Reshaping a minibinder against a DinB-like protein

Target, a DinB-like domain-containing protein from Capsulimonas: MPTTIQNFLAEFTPKAAENLIAALLRLPEDKRLWAPSPTARPALSLVAECALNNSYTVDMIETRQWTAGTMEEYFQEQTDLMNGDWATLEALLRKNTERFTACVRDLPDDVLGDEITMPFGKFTMTHTISYPYWNMSYHEGQINYIASILDRLNEA

Starting binder, 82 residues: GDFSLSEEEIKKARSLLRFFKSFVRRFAPRSGDDDGESMTRFFEEVIDLLERSFEKGGSPEEIRRLAAFAFDFFFQFMAFFQ

Folding the sequences together gives this model.
Amino acid sequence: MPTTIQNFLAEFTPKAAENLIAALLRLPEDKRLWAPSPTARPALSLVAECALNNSYTVDMIETRQWTAGTMEEYFQEQTDLMNGDWATLEALLRKNTERFTACVRDLPDDVLGDEITMPFGKFTMTHTISYPYWNMSYHEGQINYIASILDRLNEA
Amino acid sequence: GDFSLSEEEIKKARSLLRFFKSFVRRFAPRSGDDDGESMTRFFEEVIDLLERSFEKGGSPEEIRRLAAFAFDFFFQFMAFFQ
């Protein structure tokens, strides 16, 4: 059978979530809220964003519209999650990733060209469903870079 | 309650805001499509959020976290949604 975007994302998005979790857990526990510079985010902020975005993406698939609140509410939700306990955040990320995987696996081909209107533009369903995988992979890279910075500081 | 920033903390916060405004103006308006205009408006709203937080006397750490969030959000969104 040919590989579809739905099948690809259903297979690889959960792997991206596991890689993100693994990258966080490789950091010392007391460095998971550490930011390497004034313009950088700590690893737990990045994981919190991914947990929220995976749920919001399902909501957008189902409603065809932006369902996250204001930027202030979104920033506050992320802040609350990053400062909460890890077991809760990990469970939320896994739950939202599973919910997304089930949703995208069953997504029909004939809606892939549908548009979703967001505050920052209109985007196809195909583009929108790619975001969880991309977002988690992007932030995994940032967390791995944080780990490299910590290794360098420990050597000095 | 109310919290006033020190003169040095105000200088740092303004510097971060200027860097973010510079990046938004350099990248968003030059996308050259309808989505580029929507992206510019969206990030001007993010800038407004930062300015309101600064004017409310938010703690230096809160303003730093907002700026870092806005900076990272801008680059990842431009990379993915451009």

The binder's second and third helices face a largely helical site. It includes a nonpolar stretch (target Met71, Tyr74, Phe75), a polar cluster (Arg41, Glu49, Asn135, His139, Gln142) and an aromatic patch (Phe120, Phe123, Tyr131, Trp134). All structures and binding outcomes here are computed, not measured. Each trial mutates the incumbent, the best binder so far, and is compared with it.

Problem: Binder Phe73, in helix 3, rests on target Met71. If we make Phe73Trp, do we lose affinity?

Solution: No, predicted affinity is kept. Tryptophan adds target Tyr74 and a hydrogen bond to Glu49, without evident benefit. The incumbent stays.

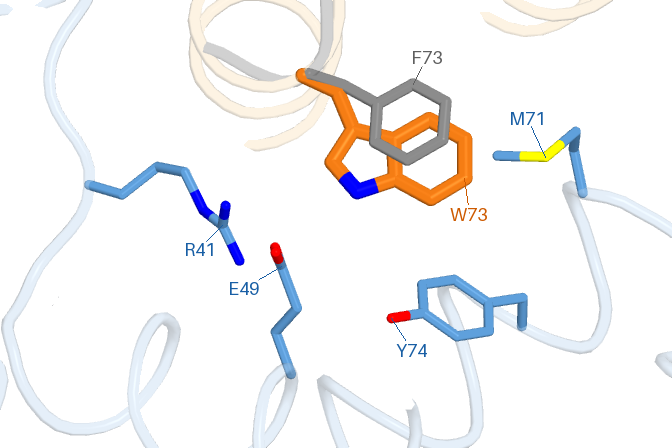
Phe73Trp near target Glu49, Met71 and Tyr74, with the old side chain gray, the new one orange and target residues blue. The close-ups each come from a single predicted structure, whose polar contacts are dashed; only those that persist from model to model count as bonds in the text.

Problem: In helix 3, binder Arg64 grazes target Pro38, Phe69 lies against the Met71 stretch, Asp72 salt-bridges Arg41, and Gln76 hydrogen-bonds to Glu49, Tyr131, Asn135 and His139. After Arg64Met/Phe69Trp/Asp72Ser/Gln76Trp, does binding go down?

Solution: Yes, predicted binding drops sharply, and the binder cannot be placed reliably. Disrupting the polar network is a plausible cause, though no mutation is isolated.

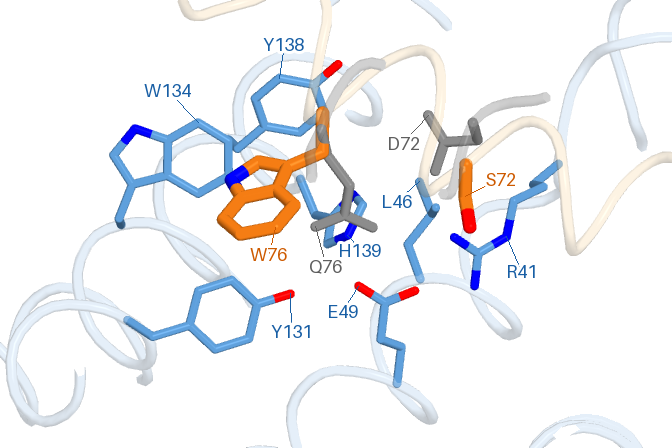
Gln76Trp and Asp72Ser laid onto the earlier pose, near target Arg41, Glu49 and Tyr131.

Problem: Binder Phe80, late in helix 3, touches target His127, Ser130, Tyr131 and Trp134, and its backbone hydrogen-bonds to His127. Is Phe80Leu an upgrade over the incumbent?

Solution: No, it is a predicted downgrade. Leucine reaches only target Phe123 and Tyr131, and binder Met39 and Phe81 lose contacts too. It probably fills this aromatic hollow less well than a flat ring.

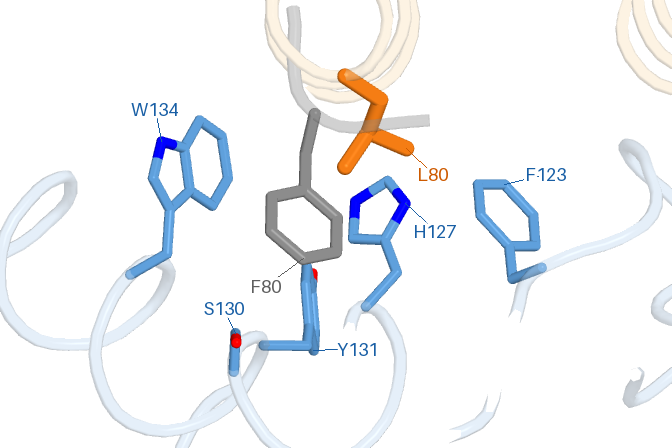
Phe80Leu among target Phe123, His127, Tyr131 and Trp134.

Problem: Binder Asp35, in helix 2, hydrogen-bonds to the backbone of target Lys122. In helix 3, Arg65 bonds to target Thr79, Phe69 covers the Met71 stretch, and Phe81 meets Met118 and the aromatic patch. Which direction does binding move with Asp35Asn/Arg65Phe/Phe69Asn/Phe81Tyr?

Solution: Upward, in the prediction, and this becomes the incumbent. Asn35 keeps its bond and adds target Gly121 and Phe123. Phe65 lies on target Phe75, Gln78 and Met82, Asn69 hydrogen-bonds to Arg41 and Gln78, and Tyr81 keeps the same partners. Positions 65 and 69 may now match their surroundings better, but credit belongs to the set.

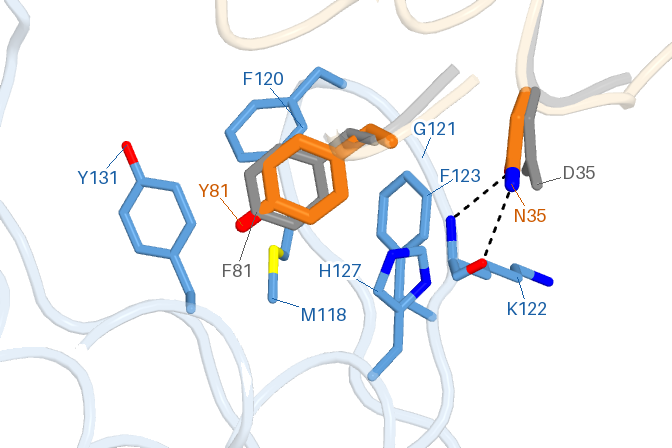
Phe81Tyr and Asp35Asn near target Met118, Phe120, Lys122 and Phe123.

Problem: In helix 2, binder Ser38 touches target Phe120, and Leu49 touches Glu72 and Phe75. Binder Asp72 and Gln76 engage the polar cluster. Characterise the binding outcome of Ser38Gln/Leu49Arg/Asp72Trp/Gln76Leu.

Solution: Predicted binding is severely impaired, with no dependable placement. Both trials replacing Asp72 and Gln76 end this way, suggesting that the cluster needs polar partners, although other mutations accompany them.

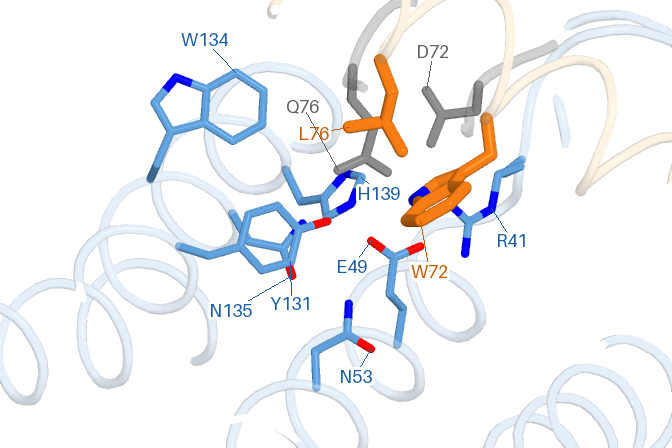
Gln76Leu and Asp72Trp laid onto the earlier pose, near target Arg41, Glu49 and His139.

Problem: Binder Lys12, in helix 1, has no lasting target contact. If we make Lys12Arg, do we lose affinity?

Solution: No, modelled affinity holds. Arginine keeps the charge and also stays clear of the target. The incumbent remains.

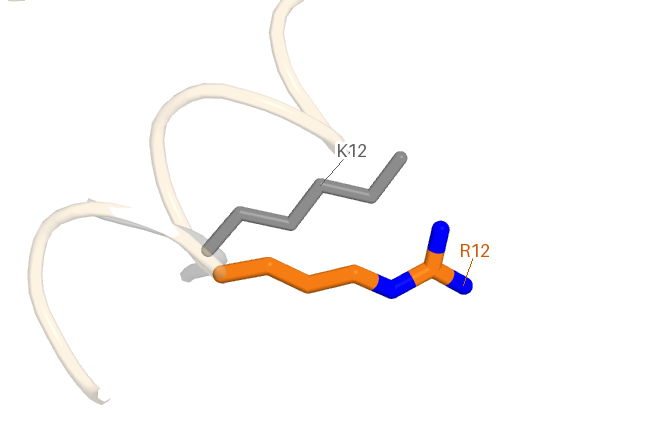
Lys12Arg, with no target residue close enough to draw.

Problem: Binder Phe80 still sits between target His127 and Trp134. After Phe80Trp, does binding go down?

Solution: Yes, it is predicted to fall. Tryptophan adds target Phe123 and a hydrogen bond to Ser130, but loses the backbone bond to His127, while binder Leu49 and Phe73 leave target Phe75. The larger ring may shift the helix, so size seems to matter in both directions.

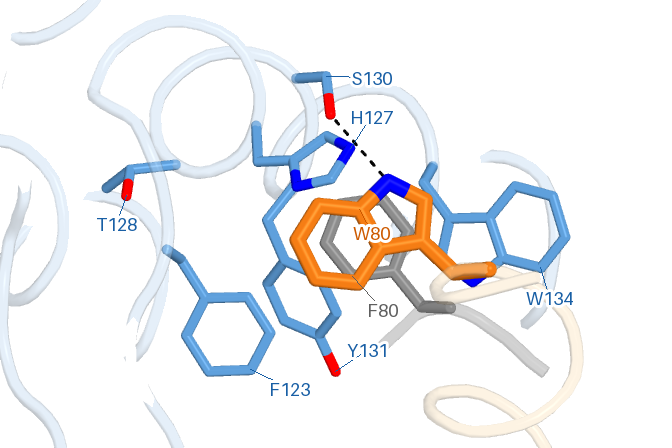
Phe80Trp among target His127, Ser130, Tyr131 and Trp134.

Problem: Binder Leu16, in helix 1, touches target Thr39, binder Phe75 grazes target Tyr138, and binder Phe80 and Tyr81 occupy the aromatic patch. Is Leu16Met/Phe75Arg/Phe80Tyr/Tyr81Arg an upgrade?

Solution: No, the prediction is a downgrade. Tyr80 remains well engaged, but Met16 and Arg75 only brush the target, and Arg81 retains just a glancing contact with target Phe123. Putting a charge in place of that ring is a likely, unisolated cost.

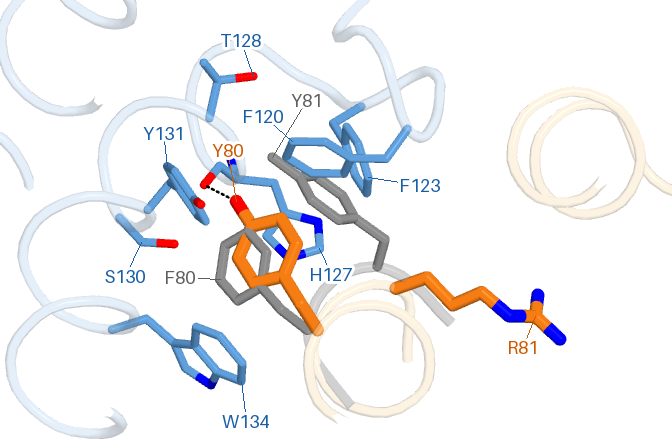
Phe80Tyr and Tyr81Arg near target Phe120, Phe123, His127 and Tyr131.

Problem: Binder Leu49, in helix 2, leans on target Glu72 and Phe75. Which direction does binding move with Leu49Phe?

Solution: Upward, as modelled, and the mutation is kept. Phenylalanine holds both partners and reaches target Met71. Its broader face probably covers this stretch better, even though binder Phe65 and Tyr81 lose some packing.

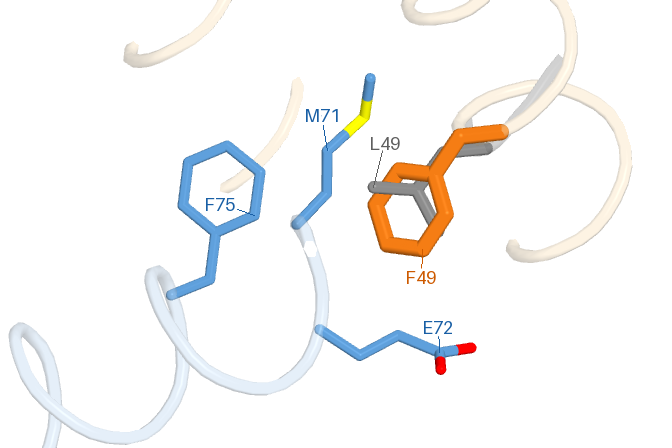
Leu49Phe against target Met71, Glu72 and Phe75.

Problem: Binder Ala67, in helix 3, makes no steady target contact. Characterise the binding outcome of Ala67Val.

Solution: Predicted binding improves, giving a new incumbent. Valine does not engage the target either. Binder Phe42 gains target Met71 and Phe73 leaves Glu49, so a change in the binder's internal packing is possible, but the contacts do not settle it.

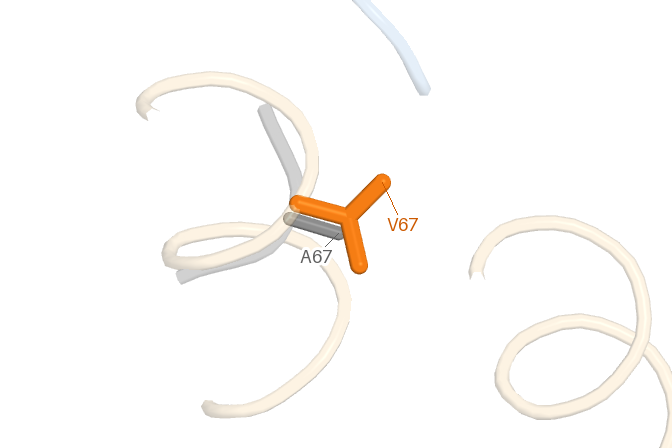
Ala67Val, with no target residue close enough to draw.

Problem: Binder Met39, in helix 2, lies on target Phe120. If we make Met39Ile, do we lose affinity?

Solution: Yes, predicted affinity falls. Isoleucine touches the same ring, so the contacts leave this unexplained. Flexible, unbranched methionine may simply fit more closely.

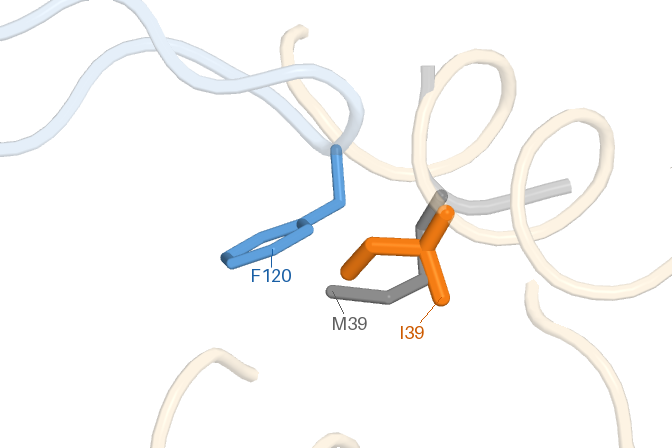
Met39Ile beside target Phe120.

Problem: Binder Ile47, in helix 2, has no regular target partner. After Ile47Val, does binding go down?

Solution: No, it stays level in the prediction. Valine is also out of contact, and a new salt bridge from binder Lys56 to target Glu72 brings no clear gain. Ile47 stays.

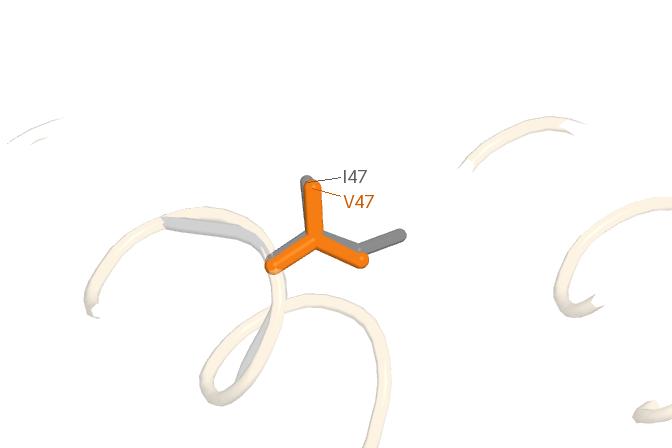
Ile47Val, with no target residue close enough to draw.

Problem: Binder Met39 touches target Phe120. In helix 3, Leu66 touches target Phe75, Phe71 touches Thr39, and the binder's own Phe75 skims Tyr138. Is Met39Gln/Leu66Ile/Phe71Tyr/Phe75Met an upgrade?

Solution: No, it is a large predicted downgrade. Gln39 adds a hydrogen bond to the backbone of target Phe120 and Tyr71 keeps Thr39, but Ile66 and Met75 lose contact. Binder Ala68 and Phe73 also shed partners, so weaker nonpolar packing may be responsible.

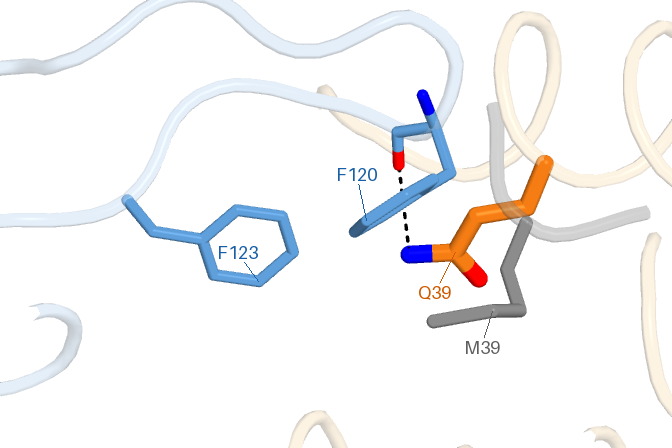
Met39Gln near target Phe120 and Phe123.

Problem: Binder Met39 meets target Phe120, Phe49 and Phe73 cover the Met71 stretch, and Asn69 hydrogen-bonds to target Arg41 and Gln78. Which direction does binding move with Met39Ile/Phe49Lys/Asn69Phe/Phe73Tyr?

Solution: Steeply downward, by prediction. Lys49 disengages, Phe69 packs without asparagine's hydrogen bonds, and binder Asn35 loses its bond to target Lys122. Tyr73 gains a bond to target Tyr74 but leaves Phe75. Ile39 is already unfavorable alone, and the other losses probably compound it.

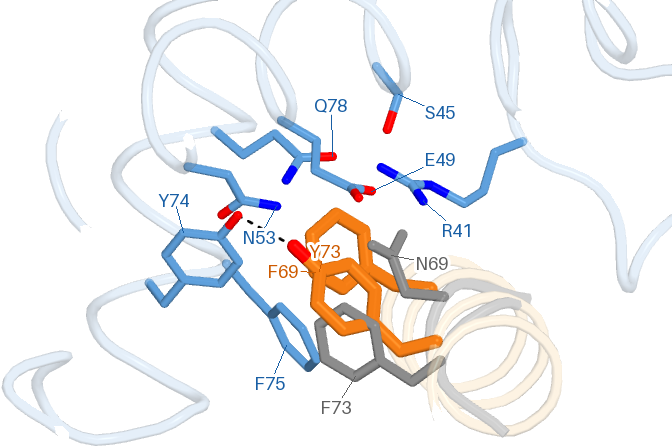
Asn69Phe and Phe73Tyr near target Arg41, Glu49, Tyr74 and Gln78.

Problem: Binder Phe20, in helix 1, has no sustained target contact. Characterise the binding outcome of Phe20Leu.

Solution: Predicted binding is impaired. Leucine is also off the interface, yet binder Phe42 loses target Met71 while other contacts form. The ring may brace the binding helices, though the contacts give no clear explanation.

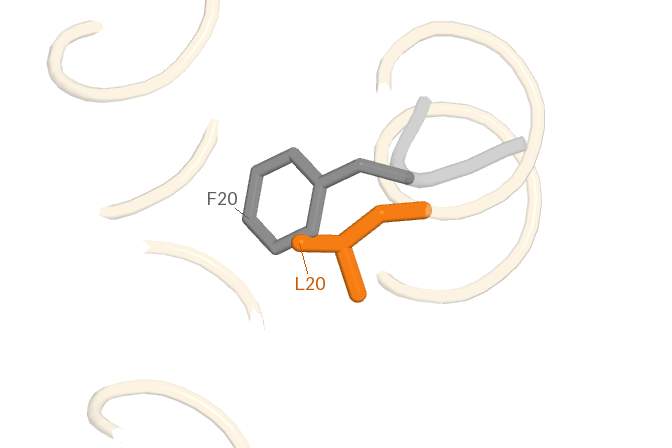
Phe20Leu, with no target residue close enough to draw.

Problem: Binder Ala68, in helix 3, nestles against target Thr39 and Ala40. If we make Ala68Asp, do we lose affinity?

Solution: Yes, predicted affinity falls heavily. Aspartate only skims that loop and forms no salt bridge with target Arg41. Binder Phe73 loses target Phe75, and Gln76 loses its bond to Asn135. The spot seems too tight for a larger, charged group.

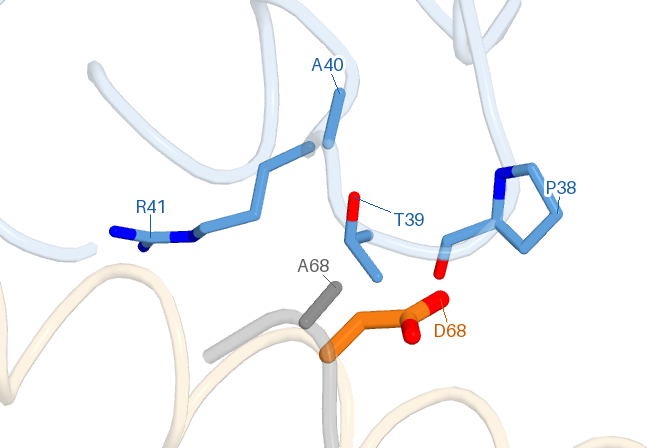
Ala68Asp beside target Pro38, Thr39, Ala40 and Arg41.

Problem: Binder Val46, in helix 2, touches target Met71. After Val46Ile, does binding go down?

Solution: No, modelled binding stays level. Isoleucine makes the same contact, and its extra carbon seems to add little. Val46 stays.

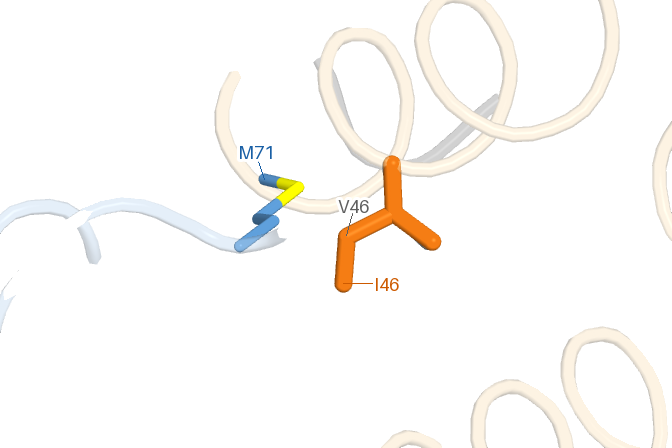
Val46Ile beside target Met71.

The best design carries Asp35Asn/Leu49Phe/Arg65Phe/Ala67Val/Phe69Asn/Phe81Tyr. It is predicted to bind far better than the start, with a confidently modelled interface.

Final binder: GDFSLSEEEIKKARSLLRFFKSFVRRFAPRSGDDNGESMTRFFEEVIDFLERSFEKGGSPEEIRFLVANAFDFFFQFMAFYQ

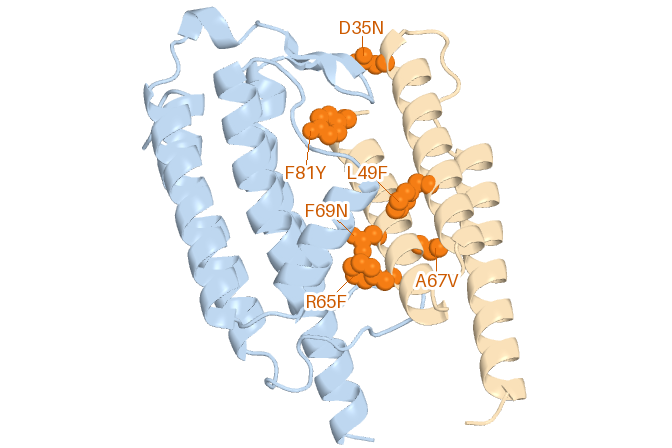
The final complex, with the target pale blue, the binder pale orange and side chains that differ from the start as orange spheres.

The predictions favor a polar center flanked by nonpolar packing. Keep binder Asp72 and Gln76 on the target's polar cluster, with Asn69 bonding to target Arg41 and Gln78, although these were only tested in groups. Keep small Ala68 against the target's Thr39 loop.

On one flank, the predictions favor binder Phe49 over the target's Met71 stretch, accompanied by Phe65, Leu66 and an aromatic at 73. On the other, they favor Phe80, Met39 and probably a ring at 81 against the aromatic patch, with Asn35 on the backbone of target Lys122. Binder Val67 and Phe20 appear to help indirectly.

Avoid charge at binder position 68, leucine or tryptophan at 80, isoleucine at 39 and, more tentatively, charges at 49 and 81 or bulky nonpolar residues at 72 and 76. An extra hydrogen bond or salt bridge does not by itself improve predicted binding.